# Side-chain requirements of a minibinder against a *Chryseobacterium* tetratricopeptide repeat protein

The surface covered by the binder was a largely helical face of a tetratricopeptide repeat protein from *Chryseobacterium*, where aromatic and aliphatic side chains lay among polar and acidic ones. The binder, a 79-residue minibinder, met this face mainly through its second helix, with a smaller contribution from its first.

Target sequence: MKLKNGFGLSKNLKFLRQQMLKNDFKDANKIFNKISKDDKNFSLTEDEVNSWGYQLIEQGKKNEAMEIFKLNTLLFPKSSNVYDSYGEILETLGNRKEAIINYRKSLELNPDNTNAANYLKDKK

Starting binder sequence: PTELERALATLARNIGKQLRASAAGKTREEKEAAFSLQVFMIRFLFKKVLRELGANLTPGEEAEKLRQVLEAVRESNLA

A model of the two together, with the target as the first chain:
Amino acid sequence: MKLKNGFGLSKNLKFLRQQMLKNDFKDANKIFNKISKDDKNFSLTEDEVNSWGYQLIEQGKKNEAMEIFKLNTLLFPKSSNVYDSYGEILETLGNRKEAIINYRKSLELNPDNTNAANYLKDKK
Amino acid sequence: PTELERALATLARNIGKQLRASAAGKTREEKEAAFSLQVFMIRFLFKKVLRELGANLTPGEEAEKLRQVLEAVRESNLA
Repeated sequence: MKLKNGFGLSKNLKFLRQQMLKNDFKDANKIFNKISKDDKNFSLTEDEVNSWGYQLIEQGKKNEAMEIFKLNTLLFPKSSNVYDSYGEILETLGNRKEAIINYRKSLELNPDNTNAANYLKDKK
Repeated sequence: PTELERALATLARNIGKQLRASAAGKTREEKEAAFSLQVFMIRFLFKKVLRELGANLTPGEEAEKLRQVLEAVRESNLA
């Protein structure tokens, strides 16, 4: 089954996507903060934001995916998975030191995160 | 089984374990929605396994192996 861009994303996340596209993905945190200030009921789920990040990777938009995964760590700072995905894109973009930091945080929050553990076994 | 097939089976098992651990109390519909959101992450990790092992699959072979991984995870999540 082929999934279209933006599959499974809420109306709120699609709105954020539109605003970020209009601003060339510059200032993602500022855009989110403005939307949240103007609409106190604006909320996102961790899973939909994570899904969008991986969709951006498939589109070849790795820097944009990094911005989205970074945002997810700010929205859900106690989730192991957000740090795993952020670490993954940081490694992909050549930021190994920061990738290691985020994978360690992921494993700290969930010691059963096999992906993070495997990544760290190969690093000093 | 080949090194690739073993690695993909391990990948599917580990993801399935994580999804089952987070699925407590969810309806079947909720599990389906959660799995669907994970498809993009699973596809990424699948391609990472292929790259790390140096697998040279045709697009058709890659699609079939990805389908098998997705189905294994889906069945584990919905069991």

Each round made one mutation in the baseline, meaning the best design up to that point. Every structure described here, and every gain, loss or tie in binding, was computed rather than measured.

## Helix 2 and the surface around target Tyr54

In the first round, the L37S variant was predicted to bind about as strongly as the starting design. Binder Leu37, on helix 2, had rested against target Gly8, Asp47 and Ser51, whereas the serine made only a backbone hydrogen bond to Ser51. Binder Phe40 also lost touch with target Leu3. This packing appeared dispensable, but removing it brought no advantage, and leucine stayed.

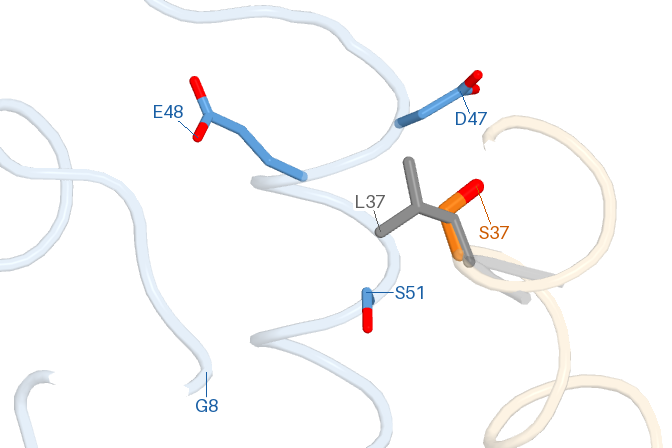
L37S beside target Gly8, Asp47, Glu48 and Ser51, with the old side chain in gray, the new one in orange and the target's residues in blue. Dashes in these pictures mark polar contacts in a single prediction; some don't hold up in repeat predictions, and the text doesn't count them.

F40L made for a worse predicted binder. The ring of binder Phe40 had lain against target Leu3, Phe7, Tyr54, Gln55 and Glu58. The leucine variant could not be placed reliably on the target, so its contacts remained unknown, and it was set aside.

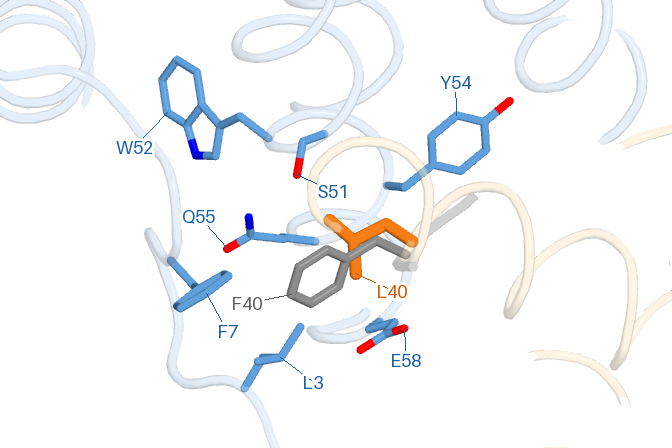
F40L laid onto the earlier design's pose, near target Leu3, Phe7, Tyr54, Gln55 and Glu58.

Compared with the baseline, F44Y was computed to be weaker. Binder Phe44 had sat against target Tyr54, Ile57 and Glu88, and the variant gave no trustworthy pose. Tyrosine adds only a hydroxyl, which may have been hard to accommodate in this partly nonpolar site. Phenylalanine was retained.

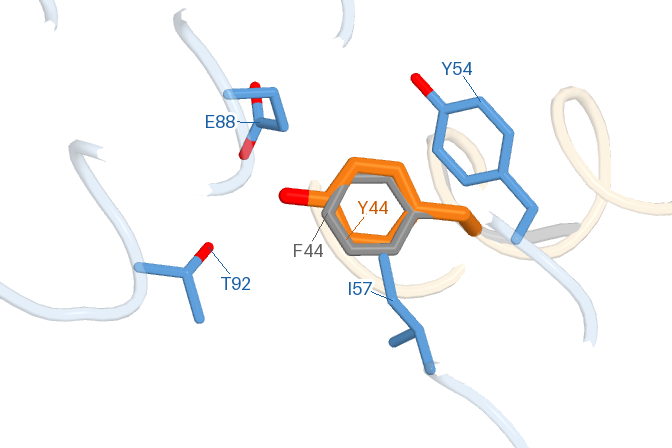
F44Y superimposed on the earlier design's pose, with target Tyr54, Ile57, Glu88 and Thr92.

F40V lost to the baseline on predicted binding. Valine is much shorter than the phenylalanine that had reached from target Leu3 and Phe7 to Glu58, and its branched β-carbon suits helices poorly. Without a dependable model of the complex, neither feature could be established as the cause.

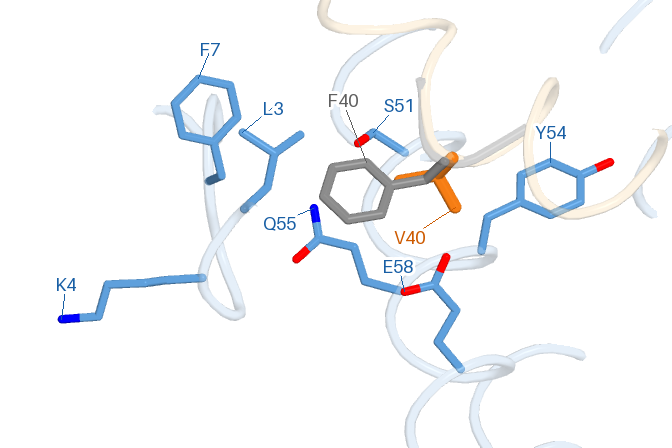
F40V laid onto the earlier design's pose, among target Leu3, Phe7, Tyr54, Gln55 and Glu58.

Modelling F40I suggested poorer binding to the target. Isoleucine offers one more carbon than valine, yet the binder's placement was again uncertain. Hydrophobicity alone thus seemed insufficient at binder position 40, and the starting design remained the baseline.

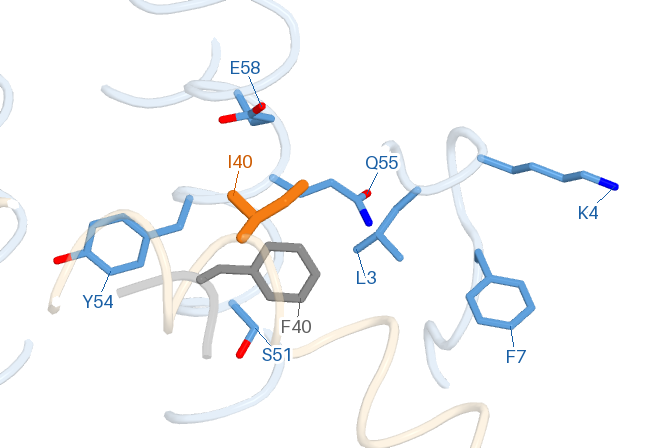
F40I with target Leu3, Phe7, Tyr54, Gln55 and Glu58.

## Positions facing target Asp84 and Asn81

The L45R variant was predicted to bind far more strongly than the baseline. Binder Leu45, on helix 2, had made no consistent contact, but the arginine formed salt bridges with target Asp84 and Glu88 and lay along the latter. Its long, positively charged side chain was well suited to neighbouring carboxylates. This pairing apparently outweighed the packing lost elsewhere, as binder Val39 and Phe40 left target Leu3 and binder Lys48 no longer pressed against target Glu88. The mutation was carried forward.

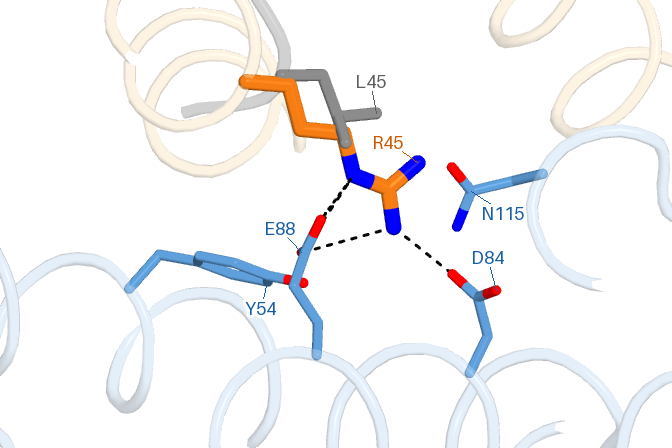
L45R with target Tyr54, Asp84, Glu88 and Asn115.

S22R, added next, made for a better binder in the calculations. Binder Ser22, on helix 1, had only grazed target Asn81, whereas the arginine reached target Asp47 and formed a salt bridge. A hydrogen bond from binder Gln18 to target Asn81 disappeared, but engaging a second acidic site probably more than repaid it. The baseline now carried S22R/L45R.

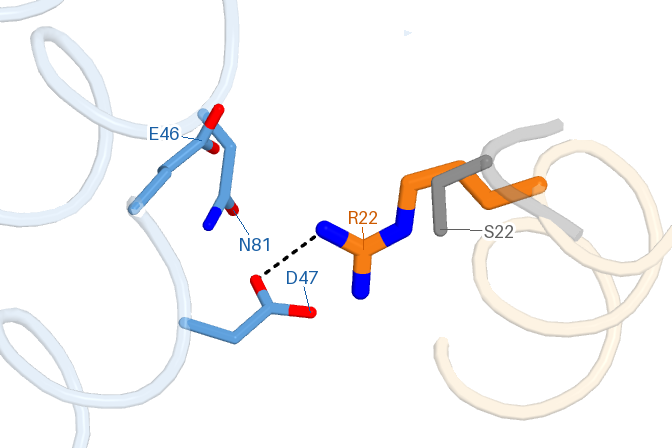
S22R with target Glu46, Asp47 and Asn81.

## Helix 2 beside the target's amino terminus

Set against this baseline, S36E was computed to be equivalent. Binder Ser36 had no stable partner, and the glutamate merely brushed target Met1. The new charge seemed to find little to attract or repel it, and the mutation was not kept.

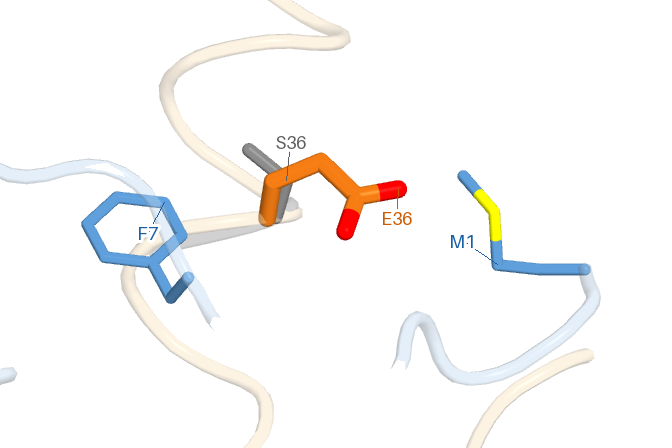
S36E with target Met1 and Phe7.

F40P roughly tied with the baseline on predicted binding. Proline preserved the packing of binder Phe40 against target Tyr54 and Gln55 but gave up Phe7 and Glu58, while binder Arg45 gained contact with target Asn115. The result was surprising, since proline usually disturbs a helix, and the contacts did not readily explain it. An aromatic ring was apparently not essential in this background, although Phe40 stayed in the baseline.

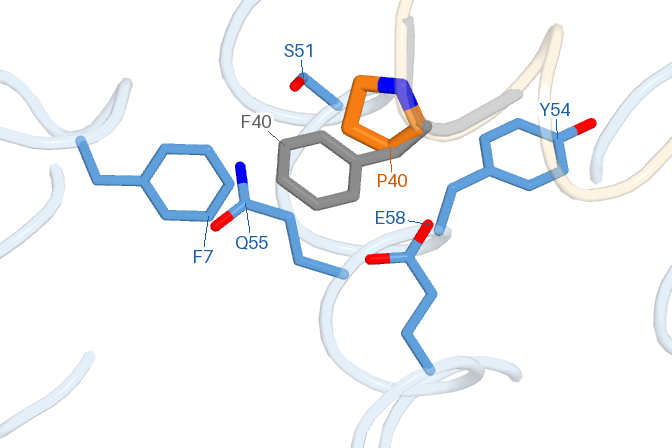
F40P with target Phe7, Ser51, Tyr54, Gln55 and Glu58.

## The region around target Glu88 and Asn113

Modelling K48M suggested poorer binding. Binder Lys48, on helix 2, had formed a salt bridge with target Glu88, and methionine found no lasting contact in its place. Because the two side chains are similar in length, the missing charge was the likeliest cause. Lysine was retained.

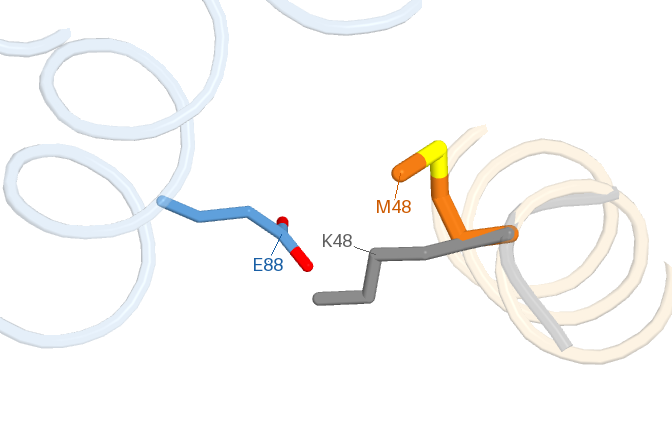
K48M with target Glu88.

The Q18H variant was expected to bind about as strongly as the baseline. Binder Gln18, on helix 1, had been hydrogen-bonded to target Asn113, while histidine made only glancing contact with target Asn81. That bond probably contributed little, as is common where water can substitute for a polar partner, and the baseline was left unchanged.

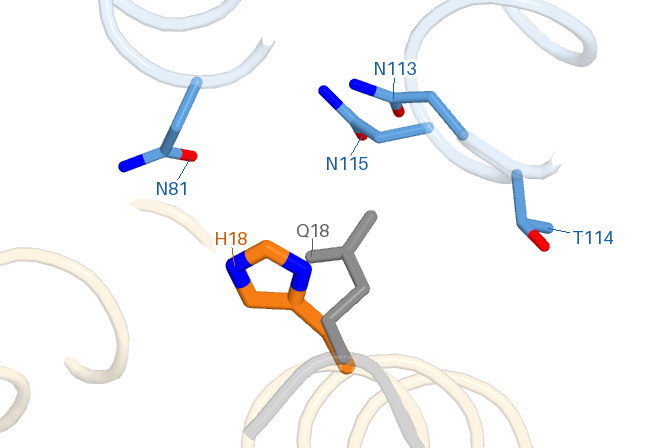
Q18H with target Asn81, Asn113, Thr114 and Asn115.

F44K made for a far worse predicted binder. Like binder Phe44, the lysine lay against target Tyr54 and Ile57, and it turned the contact with target Glu88 into a salt bridge. Binder Arg45 also gained a hydrogen bond to target Tyr54, but the binder as a whole shifted. Together with F44Y, this suggested that the site preferred a wholly nonpolar ring, whose packing a new charge pair could not replace. The mutation was discarded.

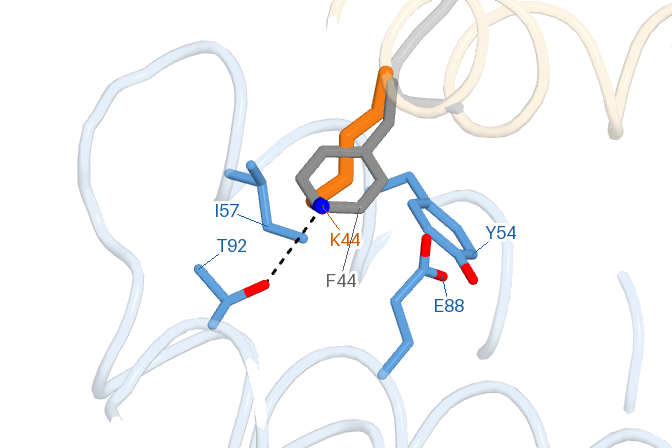
F44K with target Tyr54, Ile57, Glu88 and Thr92.

Relative to the baseline, R51E was computed to be much weaker. Neither arginine nor glutamate at binder position 51, on helix 2, touched the target consistently, so direct contacts offered no explanation, although the binder's pose did change. Reversing the charge may have weakened longer-range attraction to the acidic face or disturbed the binder itself. Arg51 was kept.

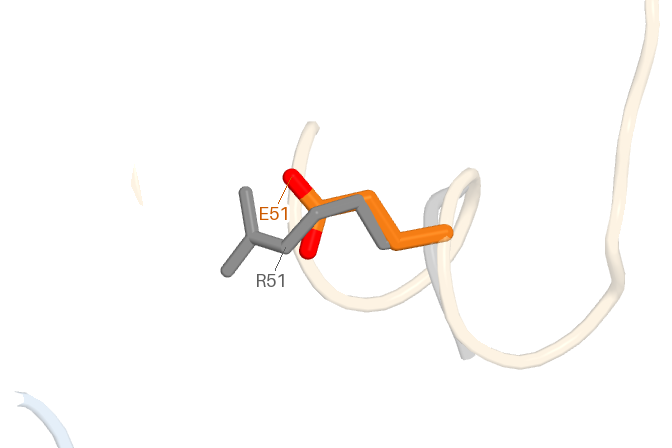
R51E, with no target residue close enough to be drawn.

R45S lost heavily to the baseline on predicted binding. The salt bridges from binder Arg45 to target Asp84 and Glu88 vanished, and the short serine made no regular contact. New packing between binder Leu37 and target Gly8 evidently did not compensate. With both leucine and serine ranking far below arginine, this position appeared to need reach and positive charge, and Arg45 stayed.

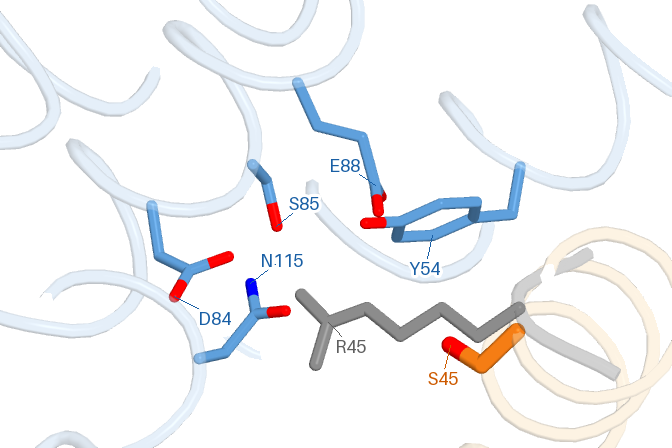
R45S with target Tyr54, Asp84, Ser85, Glu88 and Asn115.

## Helix 2 along target Asp47 to Glu58

Modelling M41Y suggested poorer binding to the target. Tyrosine leaned on target Tyr54, as binder Met41 had, but its neighbours changed. Binder Arg45 lost both its salt bridge and its packing with target Glu88, gaining a hydrogen bond to target Asn115, and binder Phe40 parted from target Phe7. The bulkier ring may have displaced interactions that flexible methionine allowed, and it was not adopted.

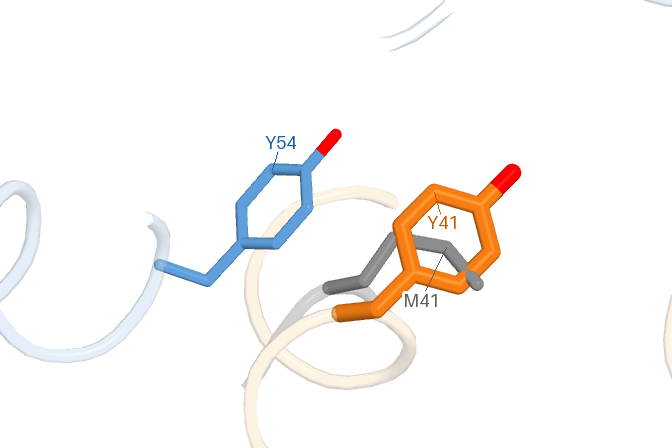
M41Y with target Tyr54.

The F40V variant, now made on the S22R/L45R background, was predicted to bind less strongly than the baseline. Valine still touched target Tyr54, Gln55 and Glu58 but not Phe7, and the backbone hydrogen bond between binder Leu37 and target Ser51 was lost. Proline had also given up target Phe7 without penalty, so that loss alone was an unlikely cause. A subtle change in the seating of helix 2 was more plausible. Phe40 was again retained.

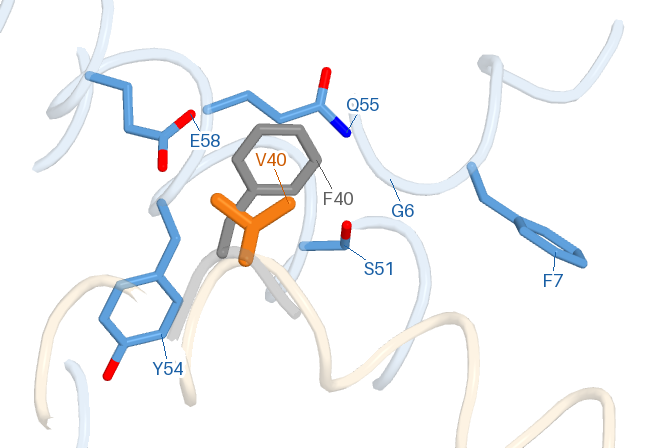
F40V with target Gly6, Phe7, Ser51, Tyr54, Gln55 and Glu58.

A34F made for a better predicted binder. Binder Ala34 had made no persistent contact, whereas the phenylalanine settled against target Asp47. Binder Arg22 also gained packing and a hydrogen bond with target Asn81, and target Phe7 now met binder Ser36 instead of Phe40. The ring probably filled unused space and may have helped seat Arg22 nearby. The mutation was carried forward.

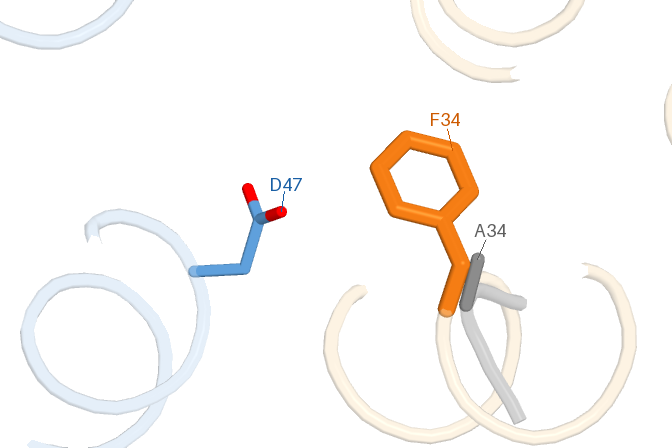
A34F with target Asp47.

## The interface as a whole

The best design of the series was S22R/A34F/L45R, which ranked far above the start in predicted binding and had a confidently modelled interface.

Final binder sequence: PTELERALATLARNIGKQLRARAAGKTREEKEAFFSLQVFMIRFRFKKVLRELGANLTPGEEAEKLRQVLEAVRESNLA

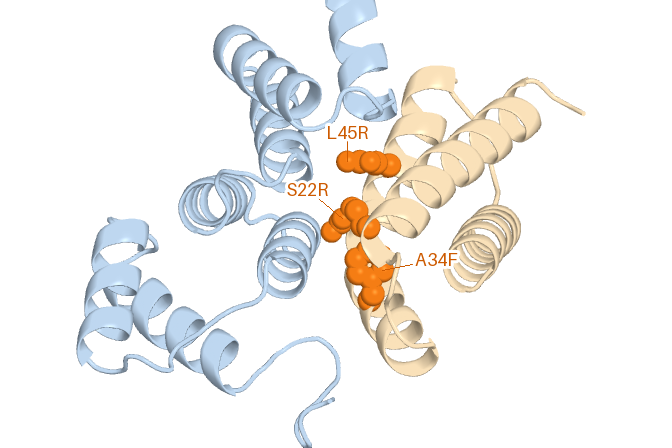
The whole final complex, with the target in pale blue, the binder in pale orange and the side chains that differ from the start as orange spheres.

The predictions favored a nonpolar centre flanked by long, positively charged side chains. In the final model, binder Phe40, Met41 and Phe44 gathered around target Tyr54, while binder Ala33, Ser36 and Leu37 covered target Phe7 and binder Phe34 lay on target Asp47. Around them, binder Arg45 paired with target Asp84 and Glu88, binder Arg22 with target Glu46 and Asp47, binder Arg43 with target Glu58, and binder Lys48, in this model, with target Glu91.

The computed preferences were strongest for arginine at binder position 45 and phenylalanine at 44, followed by arginine at 22, lysine at 48, methionine at 41 and a large ring at 34. Binder positions 18, 36 and 37 each tolerated the one substitution tried. The predictions argued against branched aliphatic residues at position 40, where only proline matched phenylalanine, as well as polar groups at 44 and tyrosine at 41. They also disfavored removing or reversing the binder's positive charge near this acidic face, even at position 51, which made no steady contact with it.